User: A valine sits amid the arginines of this helical site on the target, a TetR family transcriptional regulator. How does the 68-residue minibinder meet it?

Target: MTVAPPRPTERRTQAERSESMRQKLIEATLDCLVTDGYVGLTIGKVTERAGVSRGAPLHHFSSKSGLMEAAAREVVRRVSAKLVLAYEHSKDAPDPLEAFGLELWKTVFSAQEGILLGELTYASRREPEIHAIVQRLWTRIYITARRSAARYLGDVHPDLPPERVMFLSQWLMRGMAQDLHLGAPPELFEAYLKMWRRSLGGRSDVSSNSPEPGKFP

Starting binder: MTPLEEFKEFLKKNKELASLGSEPAKFYLDPAFRKFRDVIKKVSDDDLDELLETFFDVIDDVFDNIDD

Computed backbone of the complex, before any changes:
């Protein structure tokens, strides 16, 4: 006797159900960080937002610190993907460094990830496990940014190595992101990024010796 | 096969194919970007750092070859 095949949702494996639950908990943790901050986040709020019972799913996330580690790793994953995407999108622009910075502002620093980076960085001041996580997070982000932009930044500014330009740029964006909730119009922040790019100068002064901008050969 | 292993195998095969076809190193970079976007969504937390290092090694290889 042949049994009709079950619907796709009925054929999900235990591993797929467990991963789906894990992703729900991680997403809820990120949402709670955005709305409540690190101090206000509780396991109870996370499970309520995820729509899950407090019992079985939390044995993999038995502490607030464990939830935070998983959340931080997810932030690294999202930011890294967006850095790569921004690099790919900006490589052919007339001013690739400007395009790269503006896209990072739009998709990372002024988005959910900017708030999350701020909350995690602030929490790292008092929590040793969060401190280690945030150090690894920023190390990876800095390596990504420095490696991705080194070819664009060559002789952009005669007094600043490319890595320092990247550090100053990301600190500017993090500072601007901290003030987003205060109501400044979004175009103001983009205007400051363009002014920052212009203050670096040097593009017309050094372009004769630089690789063609916006191309990955 | 893990997502990280999948990525490394993809890079190995595409690097070999590019070498056999005498393609410039840049031909290799666009497929690597595309594969990285797919794999980063699936990679485990334990493998994330190694995935990132592996991908950036590809970028560095391409740029080093271009400077020749």
């Amino acid at each position: 006797m042949t049994v009709a095949p079950p619907r796709p949702t009925e054929r999900r494996t235990q591993a797929e159900r467990s991963e789906s639950m894990r992703q729900k908990l991680i997403e809820a943790t990120l949402d709670c960080l955005v709305t409540d901050g690190y101090v206000g986040l509780t396991i109870g709020k996370v499970t309520e937002r995820a729509g899950v019972s407090r019992g079985a799913p939390l044995h993999h996330f038995s502490s607030k610190s464990g939830l935070m580690e998983a959340a931080a790793r997810e932030v690294v994953r999202r930011v890294s993907a967006k850095l790569v995407l921004a690099y790919e999108h900006s490589k052919d622009a007339p001013d690739p460094l400007e395009a790269f910075g503006l896209e990072l502002w739009k998709t990372v620093f002024s988005a959910q990830e900017g708030i999350l980076l701020g909350e995690l960085t602030y929490a790292s001041r008092r929590e040793p496990e969060i401190h280690a996580i945030v150090q690894r997070l920023w190390t990876r982000i800095y390596i990504t940014a420095r490696r991705s932009a080194a070819r664009y930044l060559g002789d952009v500014h005669p007094d600043l190595p490319p890595e320092r330009v990247m550090f100053l740029s990301q600190w500017l964006m993090r500072g601007m992101a901290q003030d987003l909730h205060l109501g400044a119009p979004p175009e103001l922040f983009e205007a400051y990024l363009k002014m920052w790019r212009r203050s670096l100068g040097g593009r017309s002064d050094v372009s004769s010796n630089s690789p063609e901008p916006g191309k990955f050969p | 096969m893990t997502p990280l292993e999948e990525f490394k195998e993809f890079l190995k095969k595409n690097k070999e194919l590019a070498s056999l076809g005498s393609e410039p190193a840049k031909f290799y970079l666009d497929p690597a970007f595309r594969k990285f976007r797919d794999v980063i969504k699936k990679v485990s937390d334990d493998d994330l750092d190694e995935l990132l290092e592996t991908f950036f090694d590809v970028i560095d290889d391409v740029f080093d070859n271009i400077d020749d």

Expert: All structures and binding outcomes here come from computation, not measurement. That valine, target V84, touches binder F33, F36 and F55, while binder aspartates pair with nearby target arginines. Each variant is compared with the reference, the best design so far.

User: Binder F33, in helix 2, rests against target V84, Y87 and E88. What does F33P do?

Expert: Predicted affinity falls sharply, and the binder has no reliable placement. Proline probably disturbs the helix while also removing nonpolar surface.

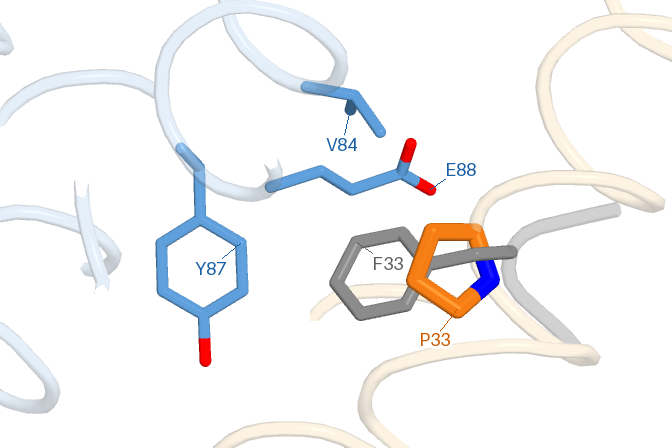
F33P beside target V84, Y87 and E88, with the old side chain gray, the new one orange and target residues blue. Only one of the repeated predictions is pictured each time, with dashes for its possible hydrogen bonds; the text follows the consensus of the predictions, so the two can differ.

User: And F36A, where the original ring touches target V84?

Expert: This variant is predicted to bind more weakly. Its contacts are uncertain, but alanine is probably too short to cover the valine.

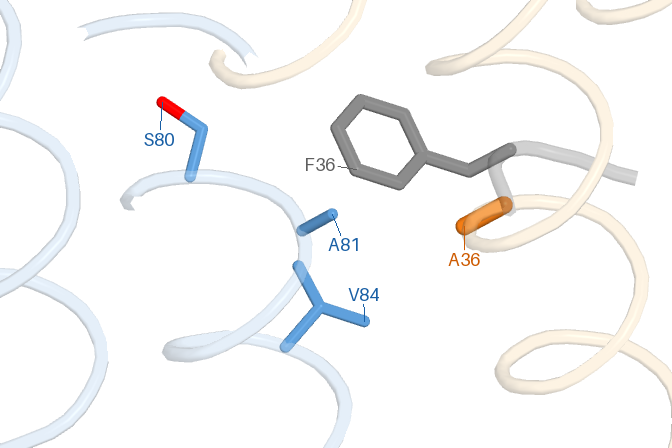
F36A with target S80, A81 and V84.

User: Binder E53, in helix 3, only grazes target R147. What about E53F?

Expert: Predicted affinity is lower. No dependable arrangement emerges, though losing a negative charge near target arginines is a plausible cost.

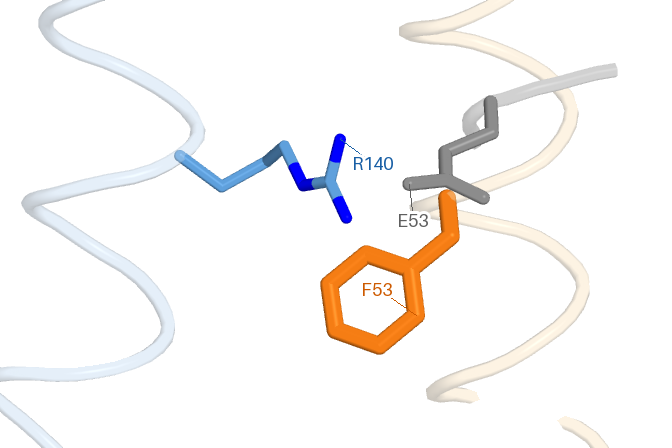
E53F with target R140.

User: Binder D49 forms a salt bridge with target R140. How does D49N fare?

Expert: The predicted effect is strongly negative, and the binding geometry is unresolved. Asparagine is similar in size but neutral, which suggests that the charge matters.

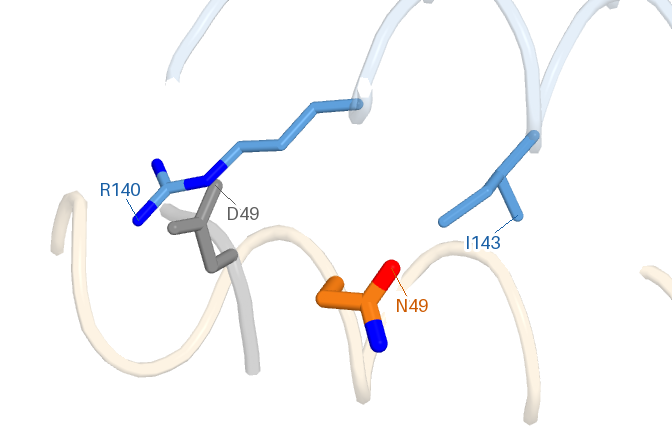
D49N with target R140 and I143.

User: What about F33M, replacing the ring against target V84, Y87 and E88?

Expert: Predicted affinity rises greatly, making this the reference. Methionine keeps those partners, and binder F36 gains contact with target S80. A flexible, helix-friendly side chain may let helix 2 settle more snugly.

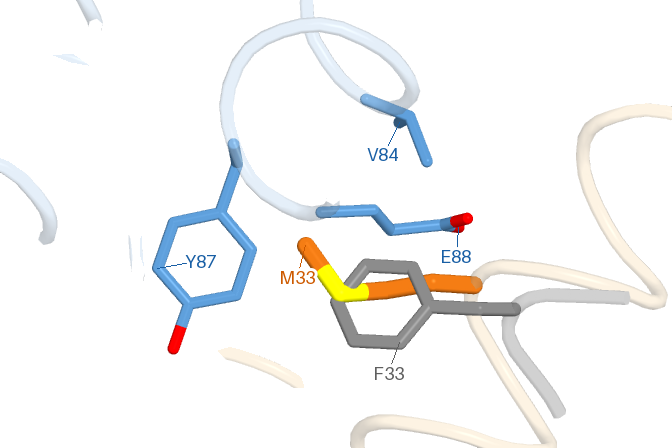
F33M with target V84, Y87 and E88.

User: With binder M33 now on that patch, what does M33Y do?

Expert: It is predicted to weaken binding greatly, leaving no trustworthy placement. Since methionine also outperforms phenylalanine, the patch may accommodate rigid rings less well.

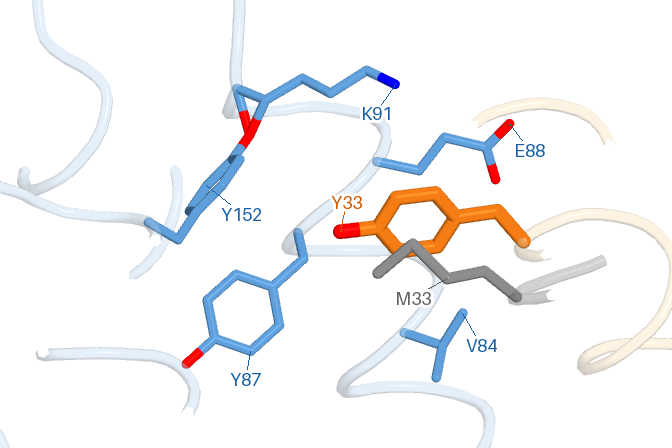
M33Y with target V84, Y87, E88, K91 and Y152.

User: Binder D45, in helix 3, forms salt bridges with target R22 and R77 and lies against R73, with a backbone hydrogen bond to it. What about D45Y?

Expert: Predicted affinity is far lower. Tyrosine touches target A70 and R73, but those bridges vanish. Binder D49 gains a bridge to target R73, while binder M33 and D64 lose target E88 and R151, respectively. A neutral ring apparently cannot replace an acid among these arginines.

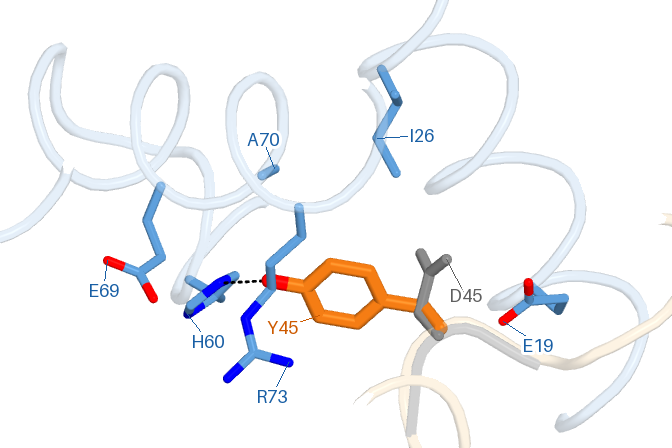
D45Y, with the old binder laid onto the new pose, beside target E19, I26, H60, E69, A70 and R73.

User: Binder I40 leans on target R77 and shares a backbone hydrogen bond with it. What follows from I40W?

Expert: The variant is predicted to bind much more weakly. Its position is uncertain, but tryptophan may be too bulky for such a close approach.

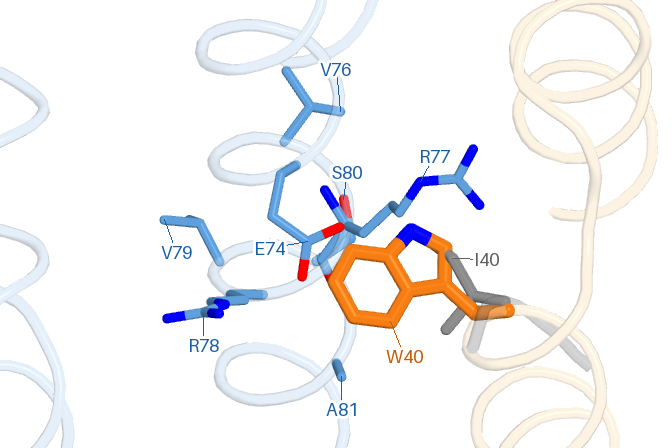
I40W laid onto the earlier design's pose, with target E74 and V76 through A81.

User: Binder D68, the last residue, has no lasting target contact. And D68K?

Expert: Predicted affinity is essentially unchanged, so the reference stays. Lysine finds no steady partner either, although a bridge from binder E53 to target R140 disappears. The terminus probably lies too far out for its charge to matter.

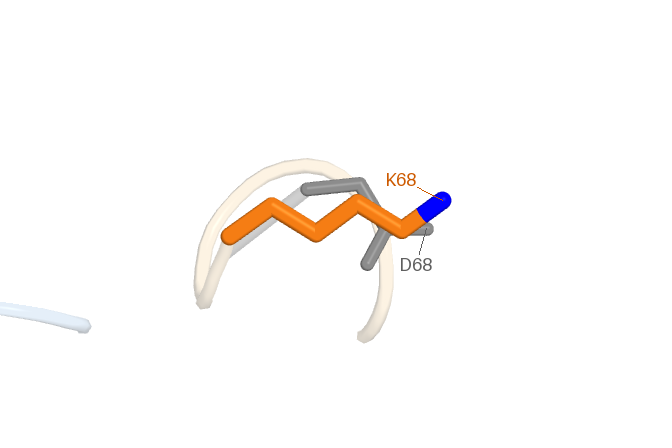
D68K, with no target residue close enough to be drawn.

User: Binder F56, in helix 3, sits against target T144. What does F56I do?

Expert: Predicted affinity falls. Isoleucine touches target I143 instead. Binder M33, F55 and D64 lose contacts with target E88, V84 and R151, respectively, and binder R34 nears the like-charged target K91. Binder D30 gains a hydrogen bond to target Y87, and binder D49 a bridge to target R73. The smaller, branched side chain seems to shift the interface unfavorably overall.

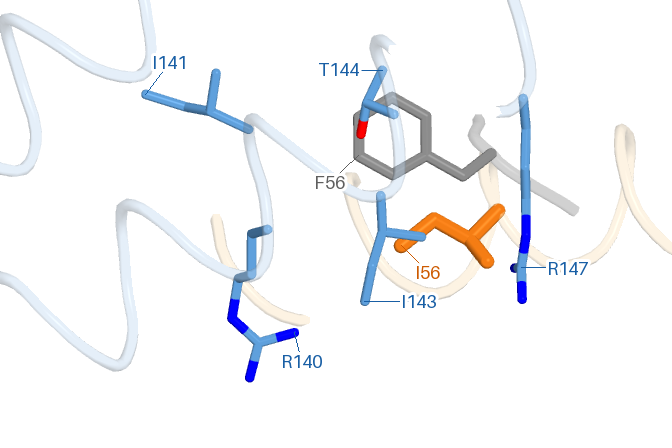
F56I with target R140, I141, I143, T144 and R147.

User: Binder I59 touches S148, in a target loop. What about I59D?

Expert: The predicted effect is heavily negative, with no well-defined complex. Aspartate may be costly to bury here, even on a positively charged target surface.

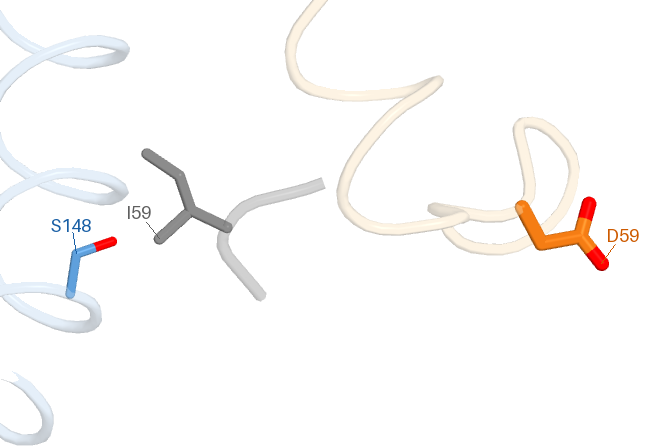
I59D laid onto the earlier design's pose, with target S148.

User: Binder F36 now covers target S80 and V84. How does F36W compare?

Expert: Predicted affinity drops steeply, and the new contacts cannot be assigned reliably. With alanine also unfavorable, the space seems suited to something of phenylalanine's size.

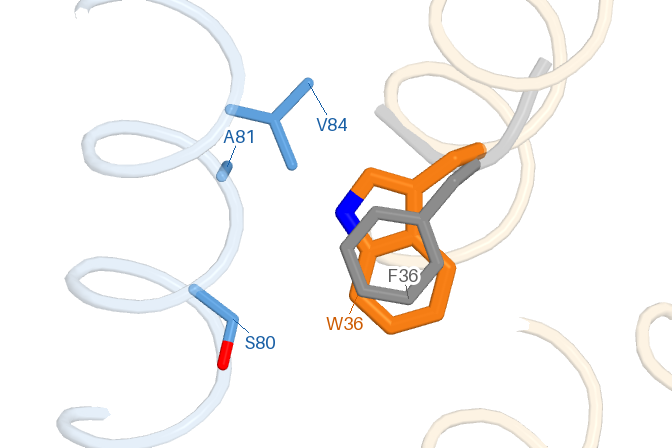
F36W laid onto the earlier design's pose, with target S80, A81 and V84.

User: Binder R37 lies along target V84 and L85 and forms a salt bridge with E88. And R37F?

Expert: This substitution is predicted to weaken binding severely. The placement is doubtful, but arginine probably serves through both its nonpolar stem and its charged tip, and phenylalanine has no charge to offer.

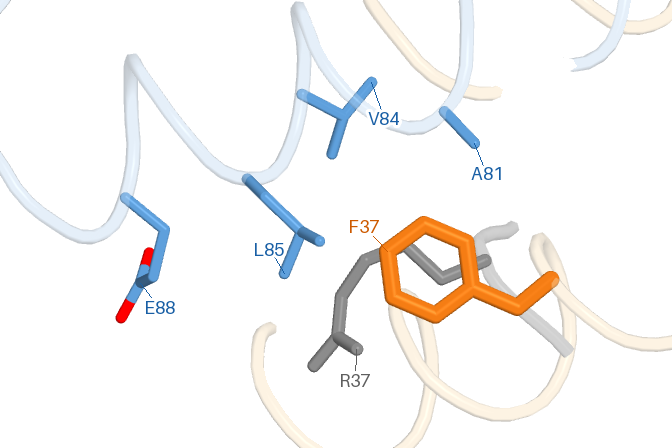
R37F with target A81, V84, L85 and E88.

User: Binder F63 rests on target R151. What does F63Y do?

Expert: Predicted affinity is lower. Tyrosine still touches target R151. Binder D45 trades its backbone hydrogen bond to target R73 for a salt bridge, and binder E53 loses its bridge to target R140. These changes do not clearly explain the result.

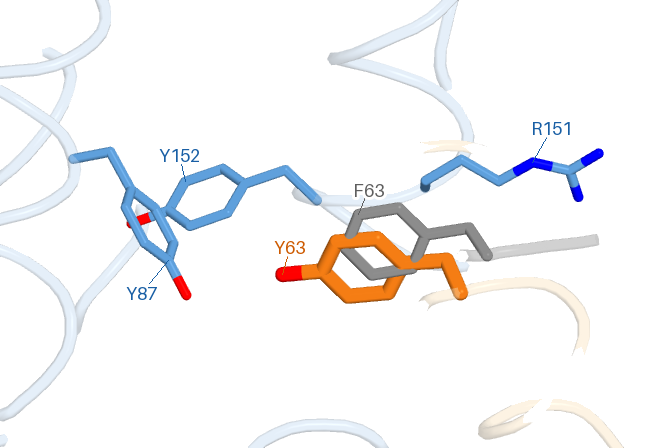
F63Y with target Y87, R151 and Y152.

User: Binder K41, in helix 2, has no persistent target partner. What about K41F?

Expert: The variant is predicted to bind more tightly and becomes the reference, retaining M33. The ring meets target R77, R78 and A81, though binder D45 loses its backbone hydrogen bond to target R73. The alanine and the arginine stems likely offer nonpolar surface that lysine leaves unused.

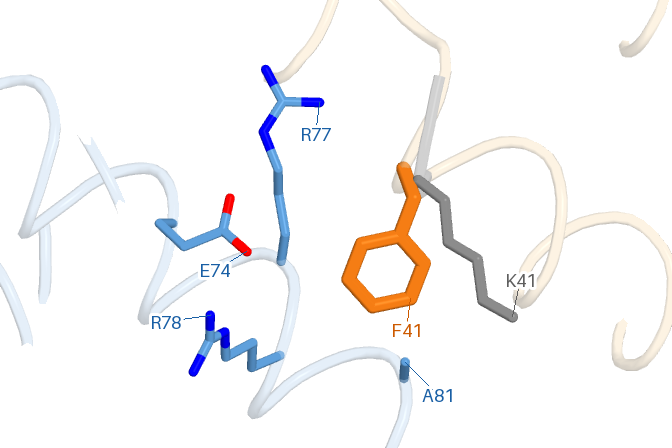
K41F with target E74, R77, R78 and A81.

User: In this reference, binder I59 just brushes target R151. What does I59V do?

Expert: Predicted affinity is higher, and the substitution is kept. Valine contacts target A149, binder L48 gains target V76, and binder F63 moves from target R151 to Y152. Unlike aspartate, valine trims the side chain while staying nonpolar, which may seat helix 3 better.

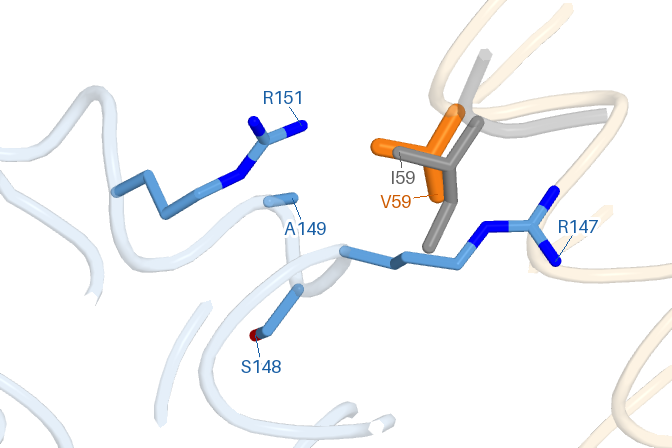
I59V with target R147, S148, A149 and R151.

User: Which design is best overall?

Expert: The one carrying F33M, K41F and I59V. Its predicted affinity is far higher than the starting binder's, and its interface is modelled with confidence.

Final binder: MTPLEEFKEFLKKNKELASLGSEPAKFYLDPAMRKFRDVIFKVSDDDLDELLETFFDVVDDVFDNIDD

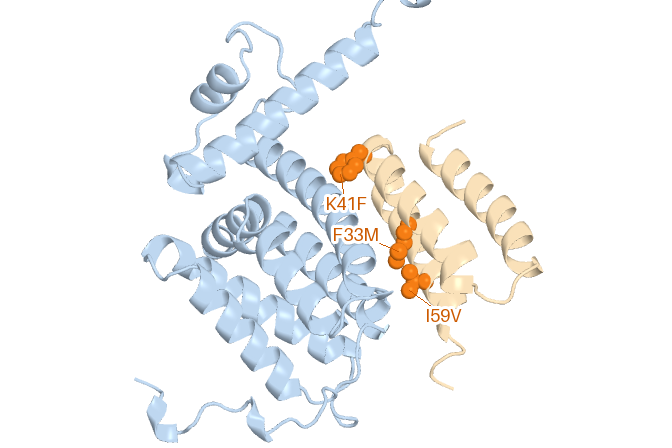
The final complex, with the target pale blue, the binder pale orange and side chains that differ from the start as orange spheres.

User: What does this target want from a binder?

Expert: The predictions favor closely fitted nonpolar side chains bordered by complementary charges. On binder helix 2, that means flexible M33 and aromatic F36 over target V84, R37 reaching target E88, and I40 and aromatic F41 against target R77. On binder helix 3, they favor F56 by target T144, small nonpolar V59 by target A149, and phenylalanine at 63. Acids are preferred at binder positions 45, 49 and 53, facing target R22, R73, R77, R140 and R147.

They disfavor neutralizing those acids or binder R37, proline or tyrosine at 33, tryptophan at 36 or 40, smaller replacements for the rings at 36 and 56, aspartate at 59, and tyrosine at 63.